Target, the H/ACA RNA-protein complex protein Gar1 from the TACK group: MKKLGIVLHKAKSGNIVVKGTEFFKPSLQVYDEKGKRVGFVIETFGPVASPYILVKPTTDRVRKLIGKTLYVKEVADSVEGKGN

Starting nanobody, numbered sequentially along the chain: QVQLVESGGGLVQAGGSLRLACIASGRPLSTYHVAWFRQAPGKEREFVAAIIAGVDLSYYGESVKGRFTISRDNAKNTVYLQMNRLKPEDTAVYFCAARRPGSYPDDLPEYYEFWGQGTQVTVSS

In silico complex, binder last:
């Protein structure tokens, strides 16, 4: 599991804002520290050095995620030479 | 195809305030990431502030943090930059820029597709 970042807050849309250190592709599945699926990446934005990641939750327990670290699974096409 | 026009620039004494406006036509700015950049003579374009589509998030370049505030008025299709406690080093041409959402940085000008013409801000000591 690769660290996505730390949950800052819930946006008015219901999506979660995560503070991370790198950019992630849309649609990546997002997991909590116990490996439970909690959502998926919508977009990464913000400063190149310290981006924010927007996550659409697939769980009702969004408030329990605030302050928690979230993760993505490392996939082969995300770490090395990839087809398009 | 969004067109952007900046206004509100001018001459102001150090310590003063100005409010810049980025007025859009063609498309709603609410669906774009919008940023202000500035360029002083002989220098590279510098990130000033951004306001993000779809979330309540704004952030600032270190040199303006605490003095400048970016905001959005969707009814007027306008993004503002409130500049307080201006310093001579804030003297520059200020540009409004917009980009579509996507997994791209907001503080790098090469990712912005639409640009205004710029408005001059001059801060005298």
């Amino acid at each position: 599991m690769k660290k996505l970042g730390i949950v800052l807050h819930k946006a008015k849309s219901g999506n979660i804002v995560v503070k991370g250190t790198e950019f992630f592709k849309p649609s990546l599945q997002v997991y909590d520290e116990k490996g439970k699926r909690v959502g998926f990446v919508i977009e990464t934005f913000g400063p190149v050095a310290s981006p924010y990641i927007l996550v659409k939750p697939t769980t009702d327990r969004v408030r329990k995620l605030i302050g928690k670290t979230l993760y993505v699974k490392e996939v082969a096409d995300s770490v090395e030479g990839k087809g398009n | 195809q969004v067109q952007l026009v900046e206004s509100g620039g001018g001459l102001v004494q150090a310590g003063g305030s100005l409010r810049l406006a980025c007025i859009a036509s063609g498309r709603p700015l609410s669906t774009y990431h919008v940023a202000w950049f500035r360029q002083a003579p002989g220098k590279e374009r510098e990130f000033v502030a951004a306001i993000i589509a779809g979330v309540d998030l704004s952030y600032y370049g270190e040199s303006v943090k605490g003095r400048f505030t970016i905001s959005r008025d969707n009814a007027k299709n306008t993004v503002y930059l409130q500049m307080n406690r201006l310093k001579p080093e804030d003297t520059a041409v200020y540009f409004c820029a917009a980009r579509r959402p996507g997994s791209y940085p907001d503080d790098l000008p090469e990712y912005y597709e639409f640009w205004g013409q710029g408005t001059q801000v001059t801060v005298s000591s």

All structures and outcomes here come from prediction rather than measurement, and real binding may differ.

## Candidate 1: Y104Q, D107M

With Y104Q and D107M in CDR3, the nanobody is a poorer predicted binder than the starting design. Originally, Y104 forms a backbone-to-backbone hydrogen bond with target T44, while D107 rests against target P47 and hydrogen-bonds to the backbone of V48. Methionine cannot offer that side-chain bond, which may matter, but the mutant has no reliable pose to inspect.

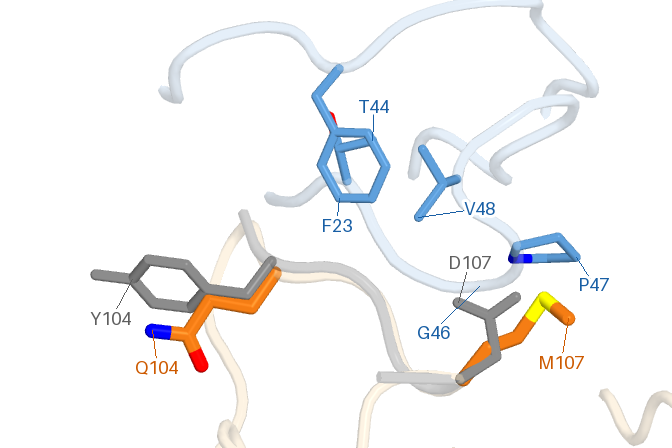
Y104Q and D107M near target T44, P47 and V48, with old side chains in gray, new ones in orange and target residues in blue. Dashes in these pictures mark polar contacts in a single prediction; the discussion ignores those that don't recur across predictions.

## Candidate 2: Y104G

Y104G alone ranks about level with the starting design, which stays the incumbent. The backbone bond to target T44 disappears, and glycine only grazes E43 and F45. In CDR2, V55 loses target A11, and D56 loses its packing and salt bridge with target K12. The tyrosine ring appears dispensable, though the contacts do not explain why these losses cost so little.

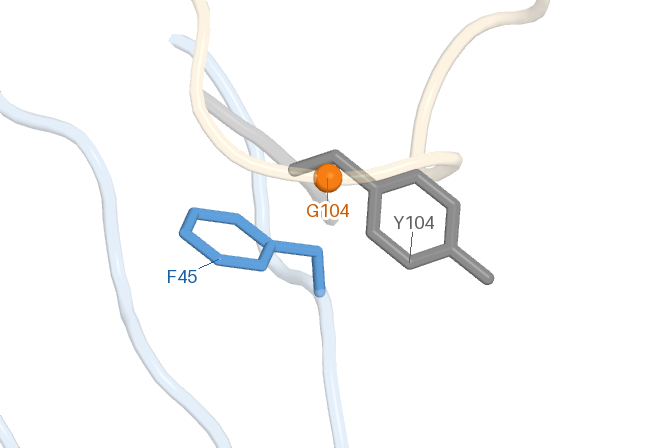
Y104G near target F45, with the old binder laid onto the new pose.

## Candidate 3: G54P, S103P, D107S

Combining G54P in CDR2 with S103P and D107S in CDR3 makes predicted binding far weaker. G54 only brushed target S13, but S103 hydrogen-bonded to the backbones of target F24 and T44, and D107 to that of V48. Proline lacks serine's hydroxyl and restricts loop shape, while serine may be too short at 107. With no trustworthy pose, these remain possibilities.

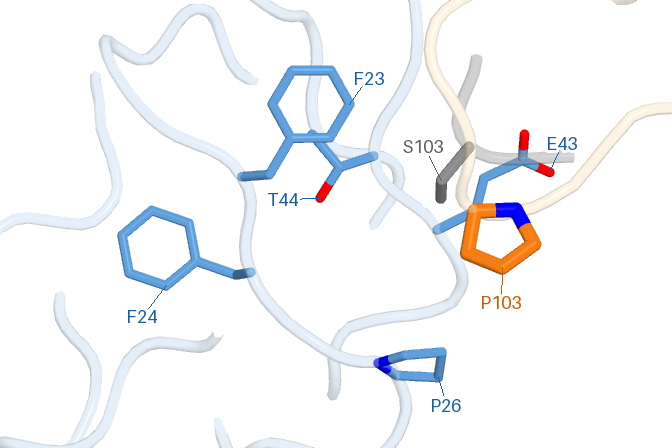
S103P beside target F24, E43 and T44.

## Candidate 4: Y59F, R99S, D106E

The candidate carrying Y59F, R99S and D106E ranks lower, and the model cannot place it with confidence. In the incumbent, both Y59 in CDR2 and D106 in CDR3 hydrogen-bond to the backbone of target G46, whereas R99 hardly reaches the target. Removing the tyrosine hydroxyl and lengthening the aspartate could each disturb this arrangement, but their effects cannot be separated.

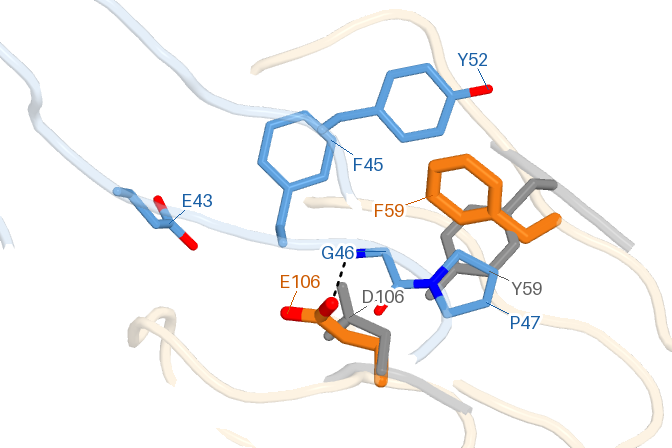
Y59F and D106E around target F45, G46 and P47.

## Candidate 5: G54S

G54S in CDR2 comes out ahead in the prediction and becomes the incumbent. The residue itself stays marginal, grazing target A11 instead of S13. Its neighbors gain more: the backbone of V55 now hydrogen-bonds to target H9, and L57 adds packing against H9 and V17. Serine is less flexible than glycine, so it may favor a loop shape that fits this target strand.

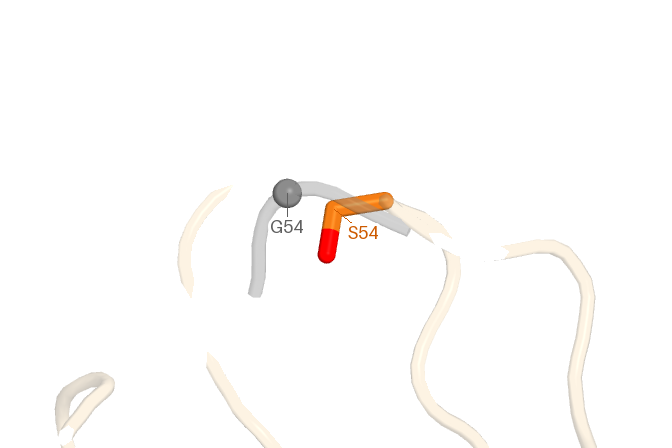
G54S, with no target residue close enough to be drawn.

## Candidate 6: I52V, Y59K

Together, the CDR2 mutations I52V and Y59K are predicted to destabilize the complex. Valine still meets target F45. Lysine keeps target P47 and Y52 and adds a hydrogen bond to the latter, but gives up G46. Binder H33 and S103 gain hydrogen bonds, yet V55 and L57 lose their newly acquired contacts with target H9 and V17. Less bulk at 52 or 59 may leave CDR2 poorly supported.

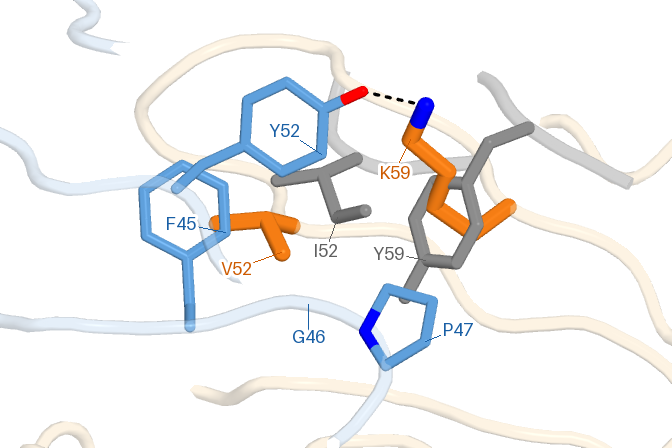
Y59K and I52V against target F45, G46, P47 and Y52.

## Candidate 7: L57F, Y104G, D106F

L57F, Y104G and D106F give a much poorer predicted binder, with no dependable pose. In the incumbent, L57 nestles among target H9, V17, F45 and Y52, where a rigid ring may not fit. Phenylalanine at 106 cannot reproduce aspartate's side-chain bond to target G46. Since Y104G was tolerated in the starting design, the phenylalanines are the likelier causes.

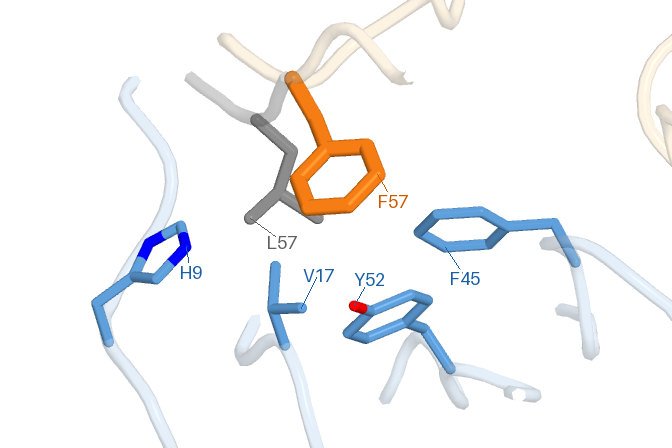
L57F among target H9, V17, F45 and Y52.

## Candidate 8: Y59W, Y104G, P105I

Predicted binding is stronger with Y59W, Y104G and P105I, and all three carry forward. Tryptophan covers target G46, P47 and Y52, as tyrosine did, and G104 keeps the backbone bond to target T44. Isoleucine retains proline's contact with target V48 but not F23, and binder L108 leaves V48. A broader ring or a more flexible CDR3 could improve the fit, but the contacts do not single out a cause.

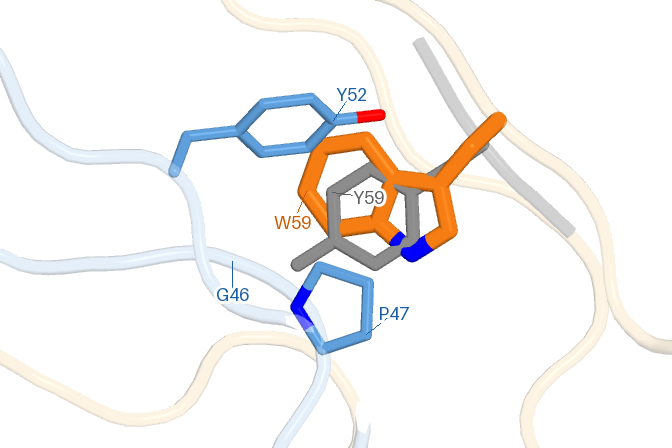
Y59W against target G46, P47 and Y52.

## Candidate 9: W59Y, G104R, I105P

Reverting W59Y and I105P while adding G104R comes out behind the incumbent in the prediction. Tyrosine meets the same residues as tryptophan, proline recovers target F23, and arginine keeps the T44 bond while reaching target E80 and G81. Despite these and other gains, binder V55 and L57 lose target H9. As in candidate 6, that loss accompanies a lower rank, suggesting that CDR2's seating matters more than added peripheral contacts.

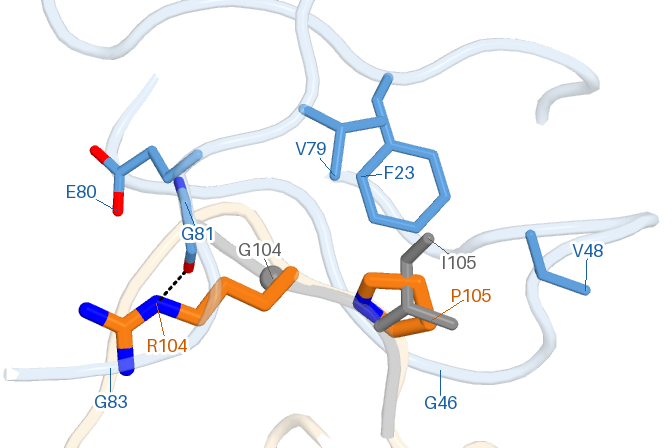
G104R and I105P near target F23, V48, E80 and G81, with the old binder laid onto the new pose.

## Candidate 10: I52L, S54N, D56G

Changing CDR2 with I52L, S54N and D56G ranks far lower. Leucine still touches target F45 and asparagine remains peripheral, but glycine gives up the packing of D56 against target H9. Binder H33 also loses target F45, and V55 loses target A11 and L54. Altered branching at 52 or extra flexibility at 56 may unsettle the surrounding hydrophobic contacts.

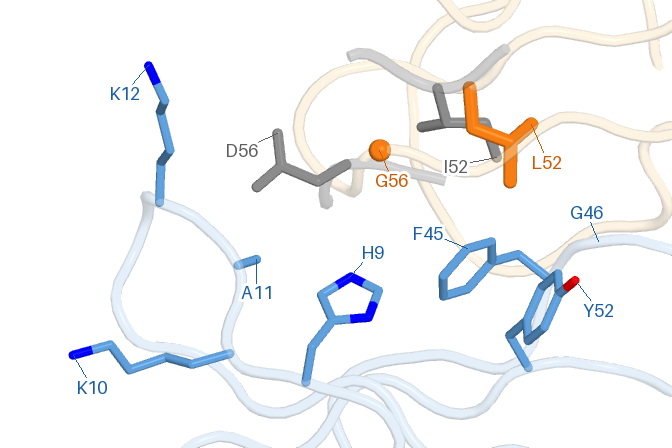
I52L and D56G near target H9, A11, K12 and F45.

## Candidate 11: D56N

D56N leaves predicted binding essentially unchanged, so candidate 8 remains the incumbent. Aspartate packed against target H9, and the similarly sized but neutral asparagine makes only glancing contact. Neither the charge nor that packing seems important here.

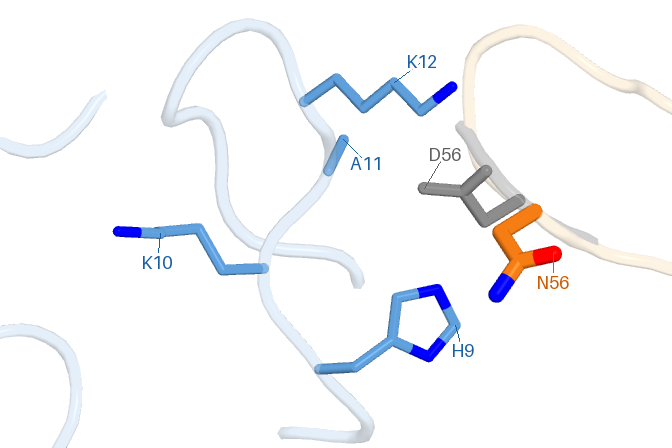
D56N beside target H9 and K12.

## Candidate 12: D56N, D107E

Pairing D56N with D107E yields a better predicted binder, which takes over as the incumbent. N56 again only skims target H9. Glutamate preserves the contact with target P47 and the bond to the V48 backbone, and its extra methylene accompanies new packing on V48. Elsewhere, V55 loses target L54, and binder R72 is no longer near the like-charged target K12. Because D56N alone made no difference, D107E probably drives the gain, at least alongside N56.

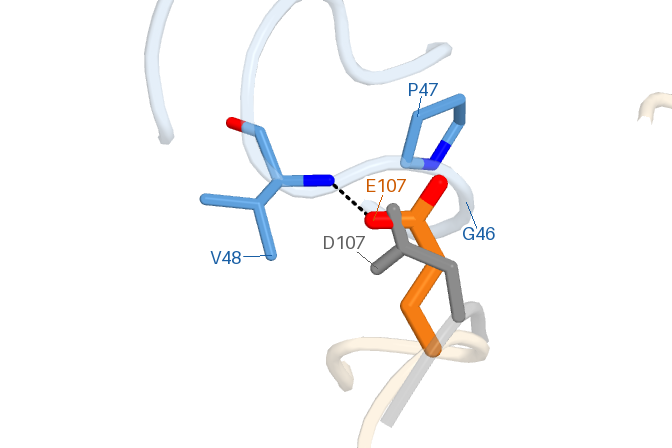
D107E beside target G46, P47 and V48.

## Candidate 13: W59Y, S103N, E107D

W59Y, S103N and E107D weaken predicted binding. Tyrosine keeps the same partners as tryptophan. Asparagine at 103 maintains the bond to the target T44 backbone and adds packing on F23 and E43, while aspartate at 107 keeps its hydrogen bond but no longer packs against target V48. This fits a benefit from glutamate's reach, although the other mutations may contribute.

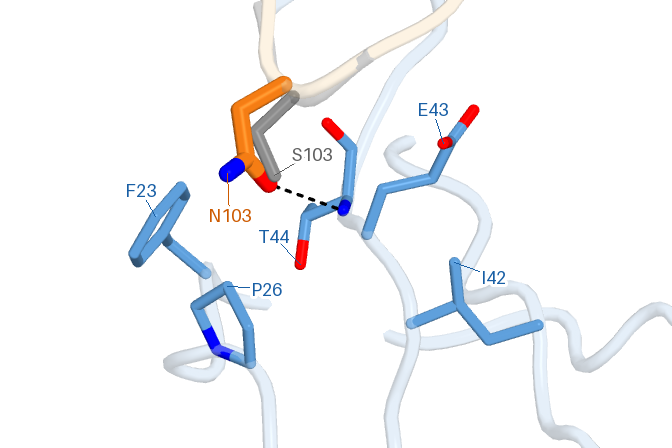
S103N near target F23, E43 and T44.

## Candidate 14: S103H, D106Y

The CDR3 pair S103H and D106Y ranks far below the incumbent, and its placement is too uncertain to read. The small polar side chains being replaced hydrogen-bond to the target backbone at T44 and G46, respectively. Bulky rings may prevent the loop from approaching so closely.

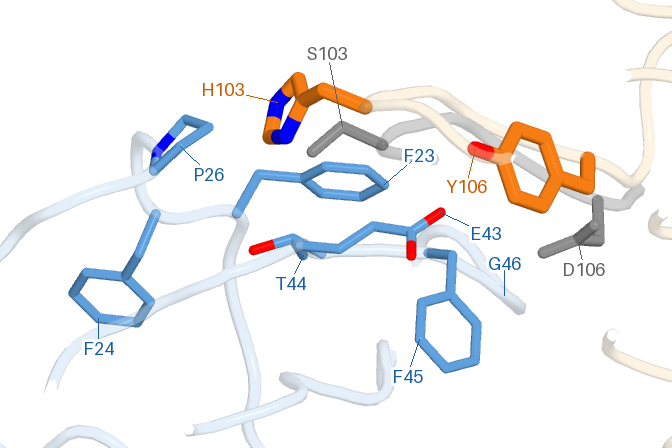
S103H and D106Y along target E43, T44, F45 and G46.

## Candidate 15: I52W

I52W alone is predicted to destabilize the complex greatly. Isoleucine packed only on target F45, whereas tryptophan also reaches target E43 and L54, and binder W59 gains contact with F45. These added contacts do not explain the drop. One possibility is that the large ring crowds a space better suited to isoleucine.

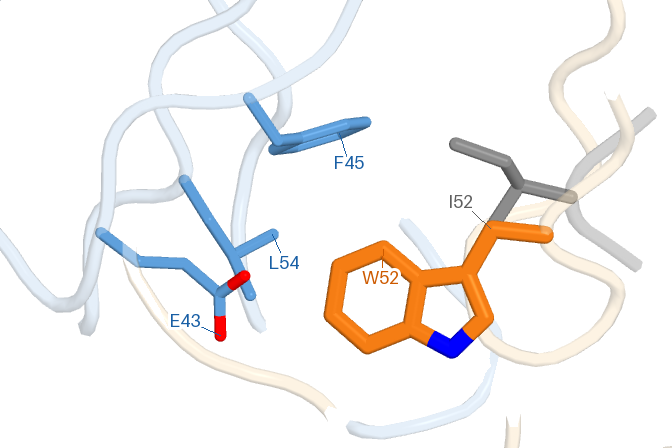
I52W against target E43, F45 and L54.

## Candidate 16: I52V, G102N, D106F

With I52V, G102N and D106F, predicted binding is much weaker and no reliable pose emerges. The mutations shorten the side chain facing target F45, add bulk where the G102 backbone bonds to target E43, and remove the carboxylate that bonds to target G46. Every candidate replacing D106 loses a dependable pose, though each also carries other mutations.

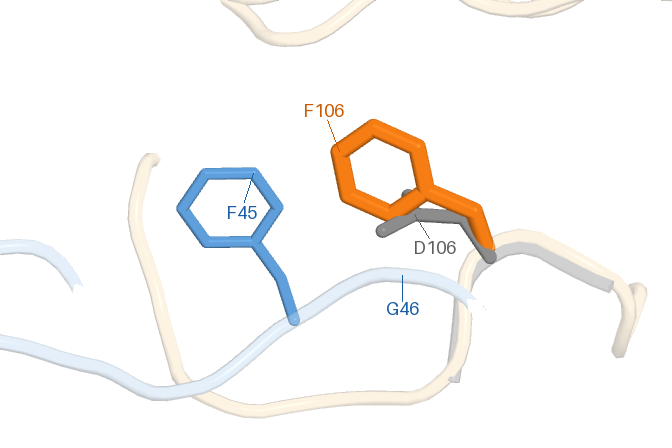
D106F beside target F45 and G46.

## What the predictions favor

The best design is candidate 12, carrying G54S, D56N, Y59W, Y104G, P105I and D107E. It ranks far above the start, with a moderately confident predicted interface.

Final sequence: QVQLVESGGGLVQAGGSLRLACIASGRPLSTYHVAWFRQAPGKEREFVAAIIASVNLSWYGESVKGRFTISRDNAKNTVYLQMNRLKPEDTAVYFCAARRPGSGIDELPEYYEFWGQGTQVTVSS

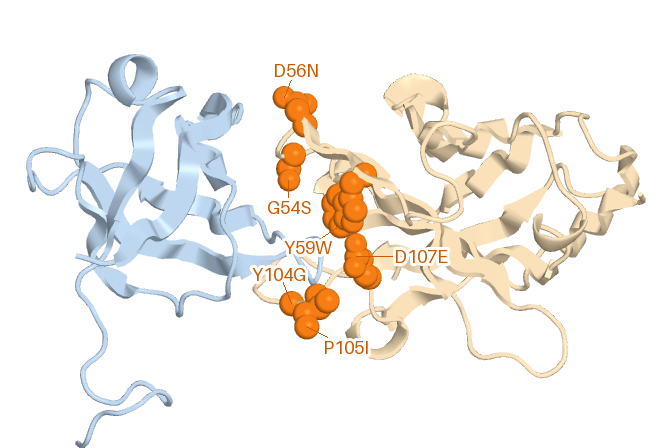
The final complex, with the target in pale blue, the binder in pale orange and side chains that differ from the start as orange spheres.

The predictions favor a CDR3 that hydrogen-bonds along target E43 to V48, largely through the target's backbone. The best design uses glycine at 102 and 104, serine at 103 and aspartate at 106. Isoleucine at 105 covers target V48, and glutamate at 107 combines a polar tip with enough length to pack there too.

Beside this, the target presents a largely nonpolar surface around F45. Binder H33, I52, V55 and L57 cover it, with W59 lying over target G46, P47 and Y52. Serine at 54 appears to help seat CDR2 against target H9 and V17, while position 56 accepts aspartate or asparagine.

The clearest thing to avoid is tryptophan at binder position 52. Replacing D106, putting rings at 57 or 103, and loosening CDR2's hold on target H9 also look unfavorable, though that evidence comes from combined mutations. Extra contacts alone do not ensure stronger predicted binding.